Side-chain substitutions in a minibinder against a CPA2 antiporter regulatory subunit

A surface of nonpolar strand residues, bordered by polar and charged groups, sets a binder two tasks: covering the hydrocarbon, and replacing the hydrogen bonds lost as water is displaced. Such a site was presented by an Actinomycetes potassium/proton antiporter regulatory subunit of the CPA2 family.

The target sequence, possibly one domain of the protein: MDVERTALPGIGLQHIMTTGRGRQIGVISHRTGRRDLVIYDKEDPDSCIATVALNPDEANAIAELLGTGRIIEHLAELHRQVEGLVTEQIPIAPGSPYDGRPLGDTRSRTRTGASIVAVVRDGQVIASPRPDFVFHAGDIIVVVGTGEGTAAVAQILSDG

The 66-residue starting minibinder: MSRRERLRRYRRRAFEVGRRALYTFLYWNGDGGGGPPPPGPIEPRFLPLFEQLSLSFFNIYKRLHN

In silico complex, binder last:
Amino acid sequence: MDVERTALPGIGLQHIMTTGRGRQIGVISHRTGRRDLVIYDKEDPDSCIATVALNPDEANAIAELLGTGRIIEHLAELHRQVEGLVTEQIPIAPGSPYDGRPLGDTRSRTRTGASIVAVVRDGQVIASPRPDFVFHAGDIIVVVGTGEGTAAVAQILSDG
Amino acid sequence: MSRRERLRRYRRRAFEVGRRALYTFLYWNGDGGGGPPPPGPIEPRFLPLFEQLSLSFFNIYKRLHN
């Protein structure tokens, strides 16, 4: 972390960091509680291209936008994105129309939105089976999708 | 092989299969094969699904070998 601290006599404290792309960004903390956000010219670092004065409430708000609050909001969004997805294990029953037929014949992803991501056979886990993988009765397929989508895959494997 | 060693092996295998399963779901369409997983760490937005998959495969490995 390359944060440089400089006292500005009669004004306050200046903190400058350099980003990974070489941009210098500074904060001037005035004794009044005012904060100035400063962006320095990349080609002339003695010159600033932008200065924004922030009162204490605004400084707190931008800190939340840049940091802790944004991380919490991002984690909540990821949780929502996966909340409706389930992983199901579906056996290939004797008499299934897909016993002896390739995975691709199901068209499961296209028809349901769910994906067959693995097959359990003879005590082994076969990851990422390709469309030409031939099912056998007794296989257990591992499916990822919505609850509705995985149920639809089970119905396809039973009915055709 | 000890119980601890077996469980450690199952976790490693579950991690490997779980990562492949995640990228099969994300990038495979029903008509084409998926590519190999991209290198590097799993993007944070997919970690909850990856953890769900890894746990599912860990439980499968335990069932297959107990």
């Amino acid at each position: 972390m390359d944060v440089e601290r400089t006292a500005l006599p009669g004004i306050g404290l200046q903190h400058i960091m350099t980003t990974g792309r070489g941009r210098q960004i500074g904060v001037i903390s005035h004794r009044t509680g005012r904060r100035d956000l400063v962006i320095y010219d990349k080609e002339d670092p003695d010159s600033c291209i932008a200065t924004v004065a922030l009162n204490p409430d605004e400084a707190n708000a931008i800190a939340e936008l840049l940091g802790t609050g944004r991380i919490i909001e991002h984690l909540a969004e990821l949780h929502r994105q996966v909340e409706g997805l389930v992983t199901e294990q579906i056996p290939i029953a004797p008499g299934s129309p897909y016993d002896g037929r390739p995975l691709g014949d199901t068209r499961s992803r296209t028809r349901t939105g769910a994906s067959i991501v693995a097959v359990v056979r003879d005590g082994q886990v076969i990851a990422s089976p390709r469309p030409d993988f031939v099912f056998h009765a007794g296989d257990i397929i591992v499916v990822v999708g919505t609850g509705e989508g995985t149920a639809a895959v089970a119905q396809i494997l039973s009915d055709g | 092989m000890s119980r601890r060693e077996r469980l450690r092996r199952y976790r490693r295998r579950a991690f490997e299969v779980g990562r492949r399963a995640l990228y099969t779901f994300l990038y495979w369409n029903g008509d084409g094969g998926g590519g190999p997983p991209p290198p590097g760490p799993i993007e944070p937005r997919f970690l909850p699904l990856f953890e769900q998959l890894s746990l599912s495969f860990f439980n499968i490995y335990k069932r297959l070998h107990n």

The binder met the site with two helices and the loop between them. Every structure here was predicted, and every outcome came from comparing computed interface scores, with nothing measured. Each candidate was made from, and judged against, the best design so far, called the incumbent.

1. R45Q + H65N altered both ends of the second helix, where R45 lay against target L78 and H65 grazed target G123. The pair was predicted to be harmless, and the starting design remained the incumbent. Q45 touched target L75, while N65 had no steady partner, suggesting that neither original side chain was essential.

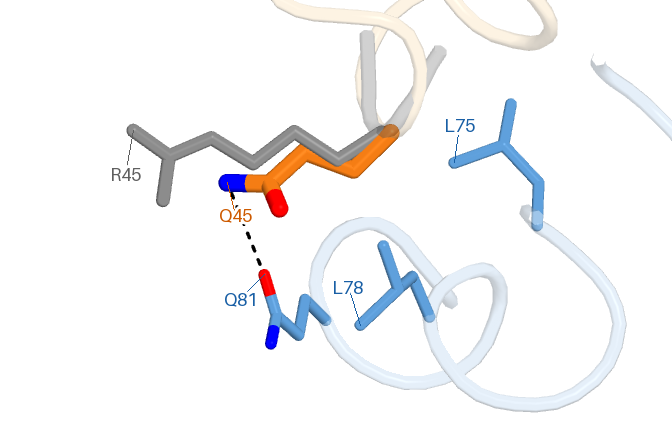
R45Q is shown near target L75, L78 and Q81, with the old side chain gray, the new one orange and target residues blue. Dashes in these pictures mark polar contacts in a single prediction; the text counts only contacts that most of the models share.

2. G35E put a side chain on a loop position that had no steady target contact. The modelled interaction got stronger, and this candidate became the incumbent. E35 formed a salt bridge with target R130, and binder W28 and P36 settled against target S128, although binder R20 lost its backbone hydrogen bond there. A side chain able to reach R130 probably helped seat the loop, though this comparison could not separate charge from length or reduced flexibility.

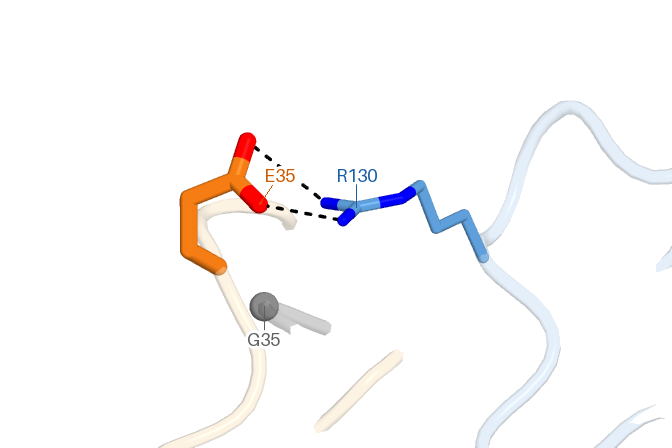
G35E is shown with target R130.

3. F15Y added a hydroxyl to a first-helix ring with no lasting hold on the target. The candidate scored level with the incumbent and was set aside. Y15 found no partner either, which likely explained the indifference.

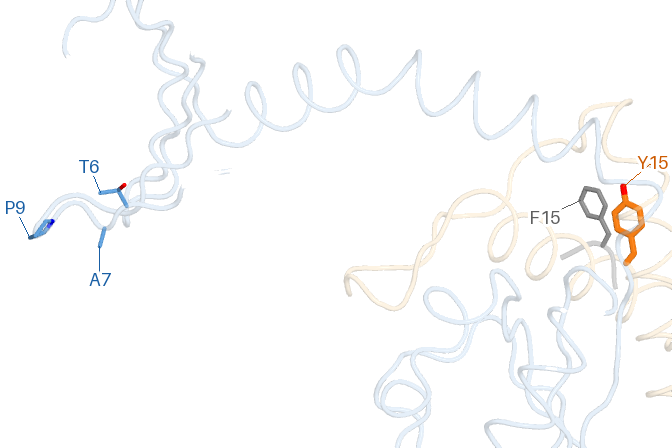
F15Y is shown with target T6, A7 and P9.

4. T24W + F57Y enlarged a residue on each helix. T24 had touched target V117 and hydrogen-bonded to target S128, while F57 rested on target A118, V125 and V142. The candidate was expected to be a far weaker binder and was rejected. It could not be placed reliably on the target, so its contacts were unknown. Crowding was plausible, but this pair alone could not show which substitution was responsible.

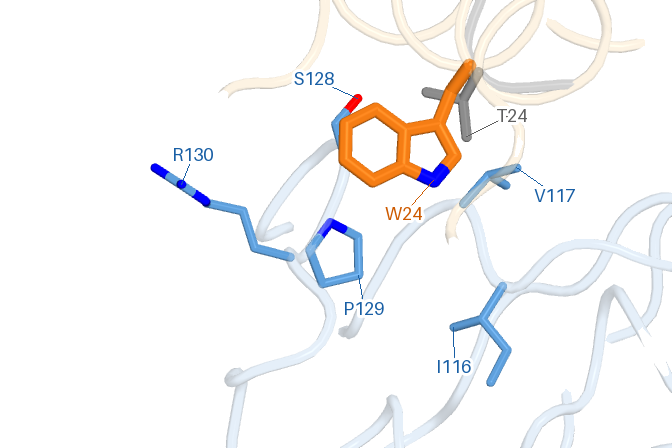
T24W is shown with target I116, V117, S128, P129 and R130.

5. W28M replaced a loop indole that spread across target S128, P129, R130 and P131. The substitution was predicted to be harmful and was dropped. M28 kept the backbone hydrogen bond to target R109 but none of that packing, and the salt bridge from binder E35 to target R130 also vanished. A thin, flexible methionine apparently could not brace the loop as the broad ring had.

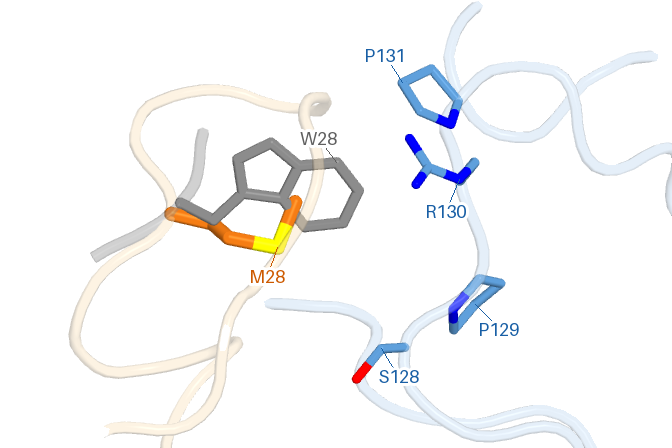
W28M is shown with target S128, P129, R130 and P131.

6. F25Q exchanged a first-helix ring, in contact with target L85, S115 and V144, for an amide. This candidate scored far below the incumbent. Q25 retained the backbone hydrogen bond to target R109, touched V144 and hydrogen-bonded to S115, but no longer packed against L85. The new polar bond was probably poor compensation for removing a ring from a largely nonpolar patch.

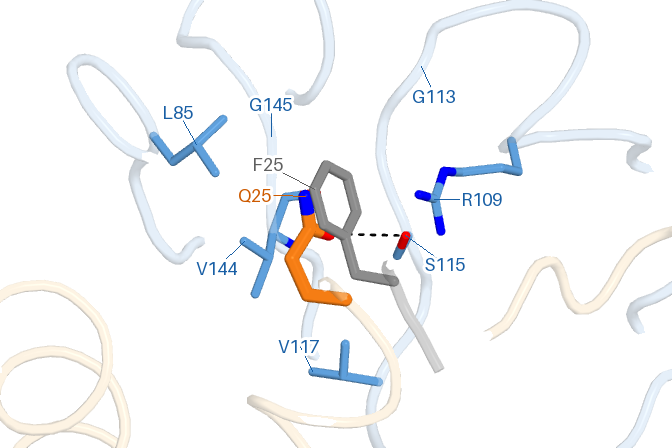
F25Q is shown among target residues including L85, R109, S115 and V144.

7. D31H changed a loop aspartate that lay against target R107 and R109 and hydrogen-bonded to the backbone of R109 and T110, as well as to the T110 side chain. The modelled interaction got weaker, so D31 stayed. H31 held no steady contact, and binder W28 lost part of its grip. A compact carboxylate can accept several hydrogen bonds at once, an arrangement that histidine presumably could not reproduce.

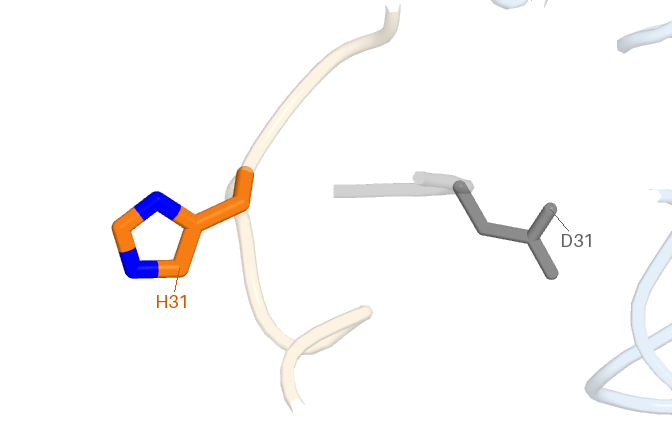
D31H is shown with no target residue near enough to draw.

8. F57Y was next made alone, on the ring that covered target A118, V125 and V142. By the score it was far inferior, and it was discarded. Again no dependable bound arrangement emerged. The nonpolar patch may have offered the hydroxyl neither room nor a partner. This substitution was enough to account for the loss in candidate 4, leaving the effect of T24W unresolved.

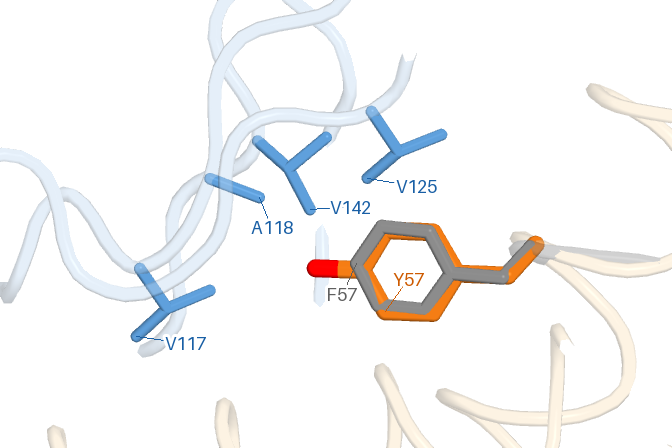
F57Y is shown with target V117, A118, V125 and V142.

9. F50M removed a second-helix ring that made no regular contact with the target. It was predicted to be harmless but was not adopted. M50 also stayed free of the target, and the loss of contact between binder L53 and target V144 carried no evident cost.

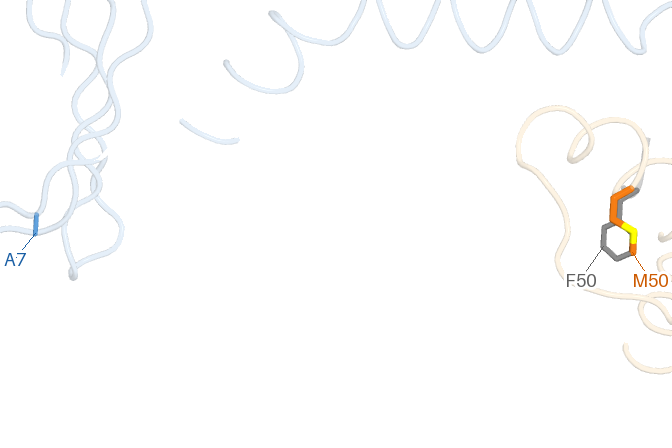
F50M is shown with target A7.

10. L47M swapped nonpolar side chains at another second-helix position without a target partner. The modelled interaction was essentially unchanged, and the incumbent stood. M47 gained no contact, consistent with a position outside the interface.

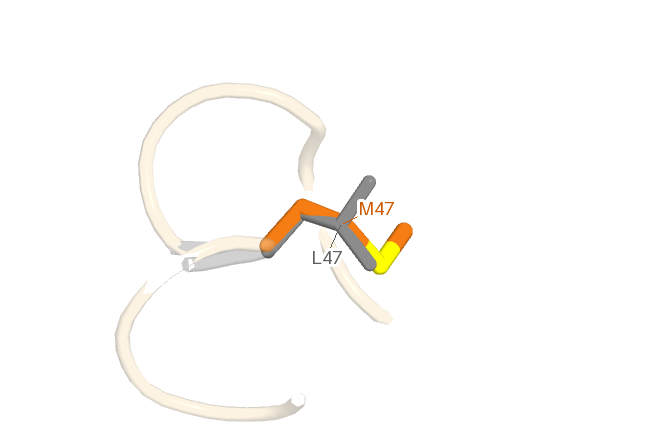
L47M is shown with no target residue within drawing range.

11. L49Q introduced a polar group where leucine touched target L85 and V144. The candidate scored about even with the incumbent, which was retained. Q49 lay against target V82 and L85, and at target T87 binder S56 gained contact while binder Q52 lost its hydrogen bonds. Glutamine's methylene groups may have supplied enough of the leucine's packing.

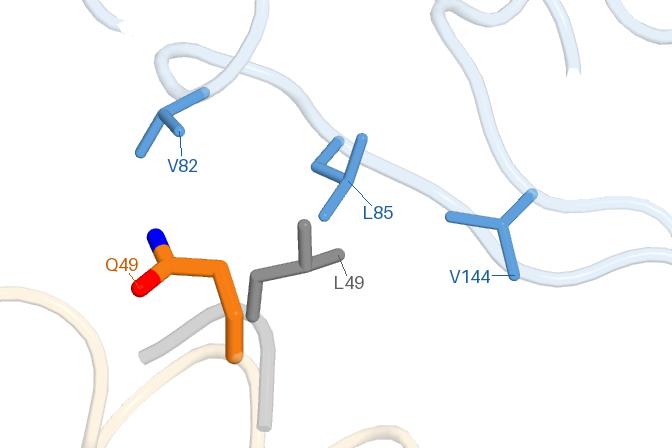
L49Q is shown with target V82, L85 and V144.

12. E35R reversed the charge of the residue that formed a salt bridge with target R130. The reversal was predicted to be harmless, though E35 was kept. R35 lay against R130 despite their like charges. The earlier gain over glycine therefore seemed to owe more to having a long side chain here than to the salt bridge.

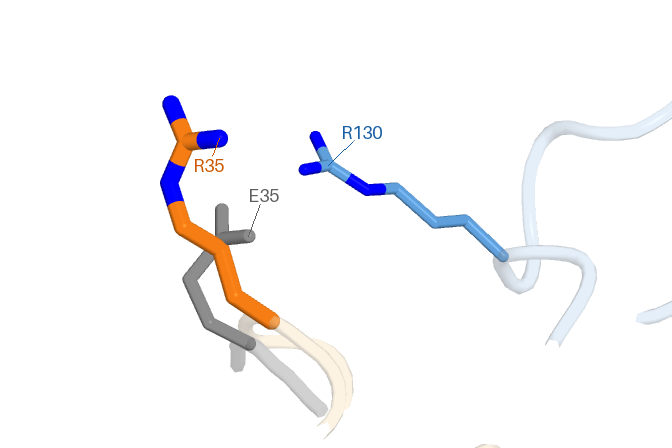
E35R is shown with target R130.

13. E51Y placed an aromatic ring where a second-helix glutamate had no stable target contact. The candidate was expected to bind about as well as the incumbent and did not replace it. Y51 reached target L75, while binder Q52 lost its hydrogen bond to the backbone of target T87. These changes may have cancelled, or both may have mattered little.

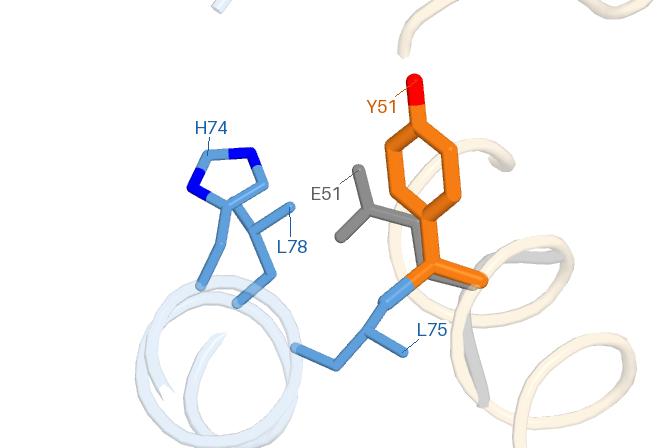
E51Y is shown with target H74, L75 and L78.

14. G30N + S56T altered two lightly engaged residues: G30 in the loop brushed target P131, and S56 in the second helix skimmed target T87 and Q89. The pair was superior by the score and became the incumbent. N30 hydrogen-bonded to the backbone of target I116 and P129, and T56 packed against target T87. Binder N29 also met target R109, and binder R20 regained its bond to target S128. The amide may have fastened the loop and the added methyl may have improved packing, but neither substitution was tested alone.

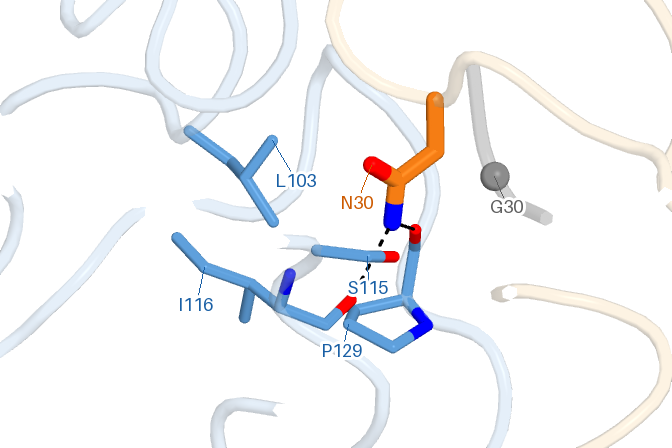
G30N is shown with target L103, S115, I116 and P129.

15. T56H + F58N replaced the threonine resting on target T87 and a phenylalanine with no steady target contact. The result scored below the incumbent and was not kept. H56 touched target T87 and Q89 and hydrogen-bonded to Q89, yet binder P36, L49 and Q52 lost packing against target R130, V144 and V86, respectively. The bulkier histidine could have shifted the binder, or asparagine could have unsettled the helix.

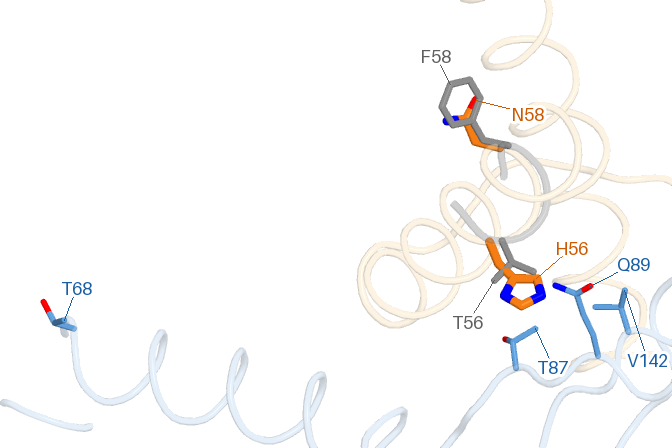
T56H + F58N is shown with target T68, T87, Q89 and V142.

16. E35Q neutralized the binder's salt-bridge partner for target R130 while preserving its length. The modelled interaction held steady, and the incumbent kept E35. Q35 hydrogen-bonded to R130, again suggesting that reach mattered more than charge.

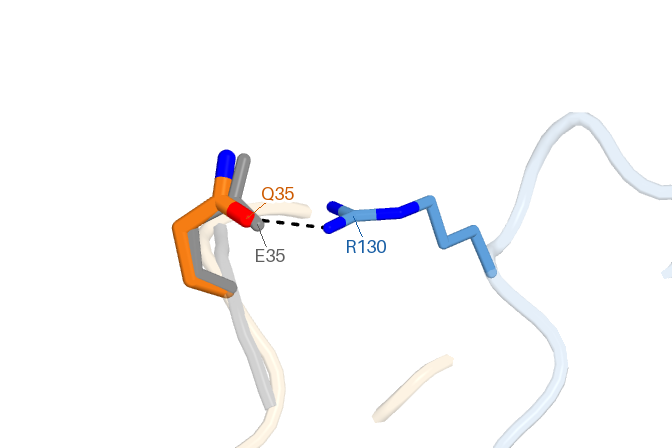
E35Q is shown with target R130.

17. Q52K + Y61F changed two second-helix residues. Q52 had touched target V86 and T87, hydrogen-bonding to the latter's backbone and side chain, while Y61 leaned on target V125. Together they were predicted to be harmless, leaving the incumbent in place. K52 bonded to the backbone of target L85, F61 still met V125, and binder T56 traded packing for a hydrogen bond at target T87. The new bonds may have made up for those lost.

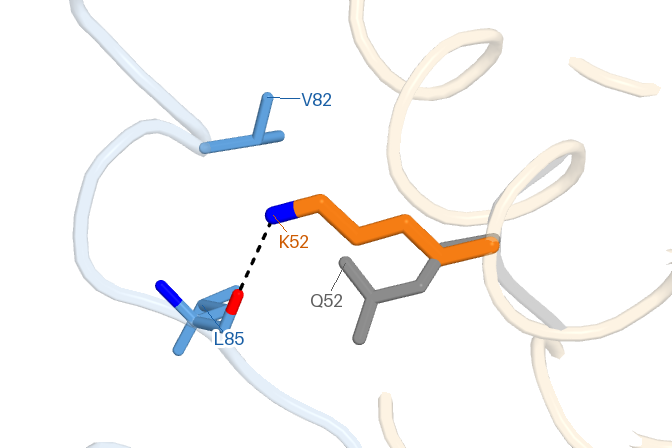
Q52K is shown with target V82 and L85.

The best design overall was candidate 14, which carried G30N + G35E + S56T. It scored far above the starting design, and its interface was predicted with confidence.

Its sequence: MSRRERLRRYRRRAFEVGRRALYTFLYWNNDGGGEPPPPGPIEPRFLPLFEQLSLTFFNIYKRLHN

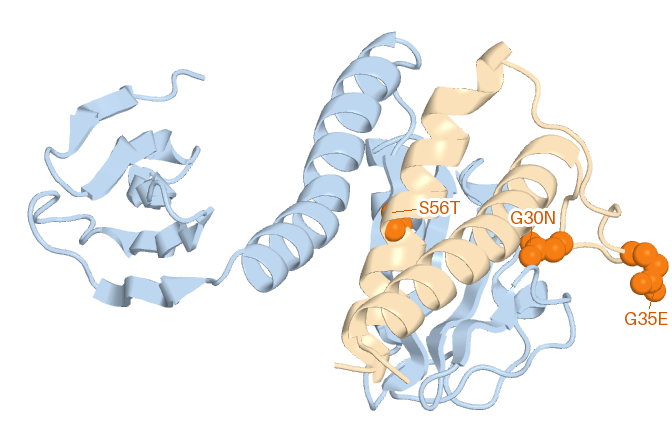
The final complex is shown with the target pale blue, the binder pale orange and the side chains that differ from the start as orange spheres.

Against this target, the predictions favored phenylalanine at binder position 25, over target L85 and V144, and at 57, over target A118, V125 and V142. In the binder's loop they favored the broad ring of W28 along target S128 to P131, the compact hydrogen-bond acceptor D31 beside target R109 and T110, and a long side chain at 35, whether acidic, basic or neutral, to reach target R130. Binder N30 and T56 were favored as a pair.

Binder positions 15, 45, 47, 49, 50, 51, 52, 61 and 65 tolerated the substitutions tried without predicted gain. The changes to avoid, by these predictions, were a polar amide at 25, a ring hydroxyl at 57, loss of the indole at 28, histidine at 31 and the combination T56H + F58N.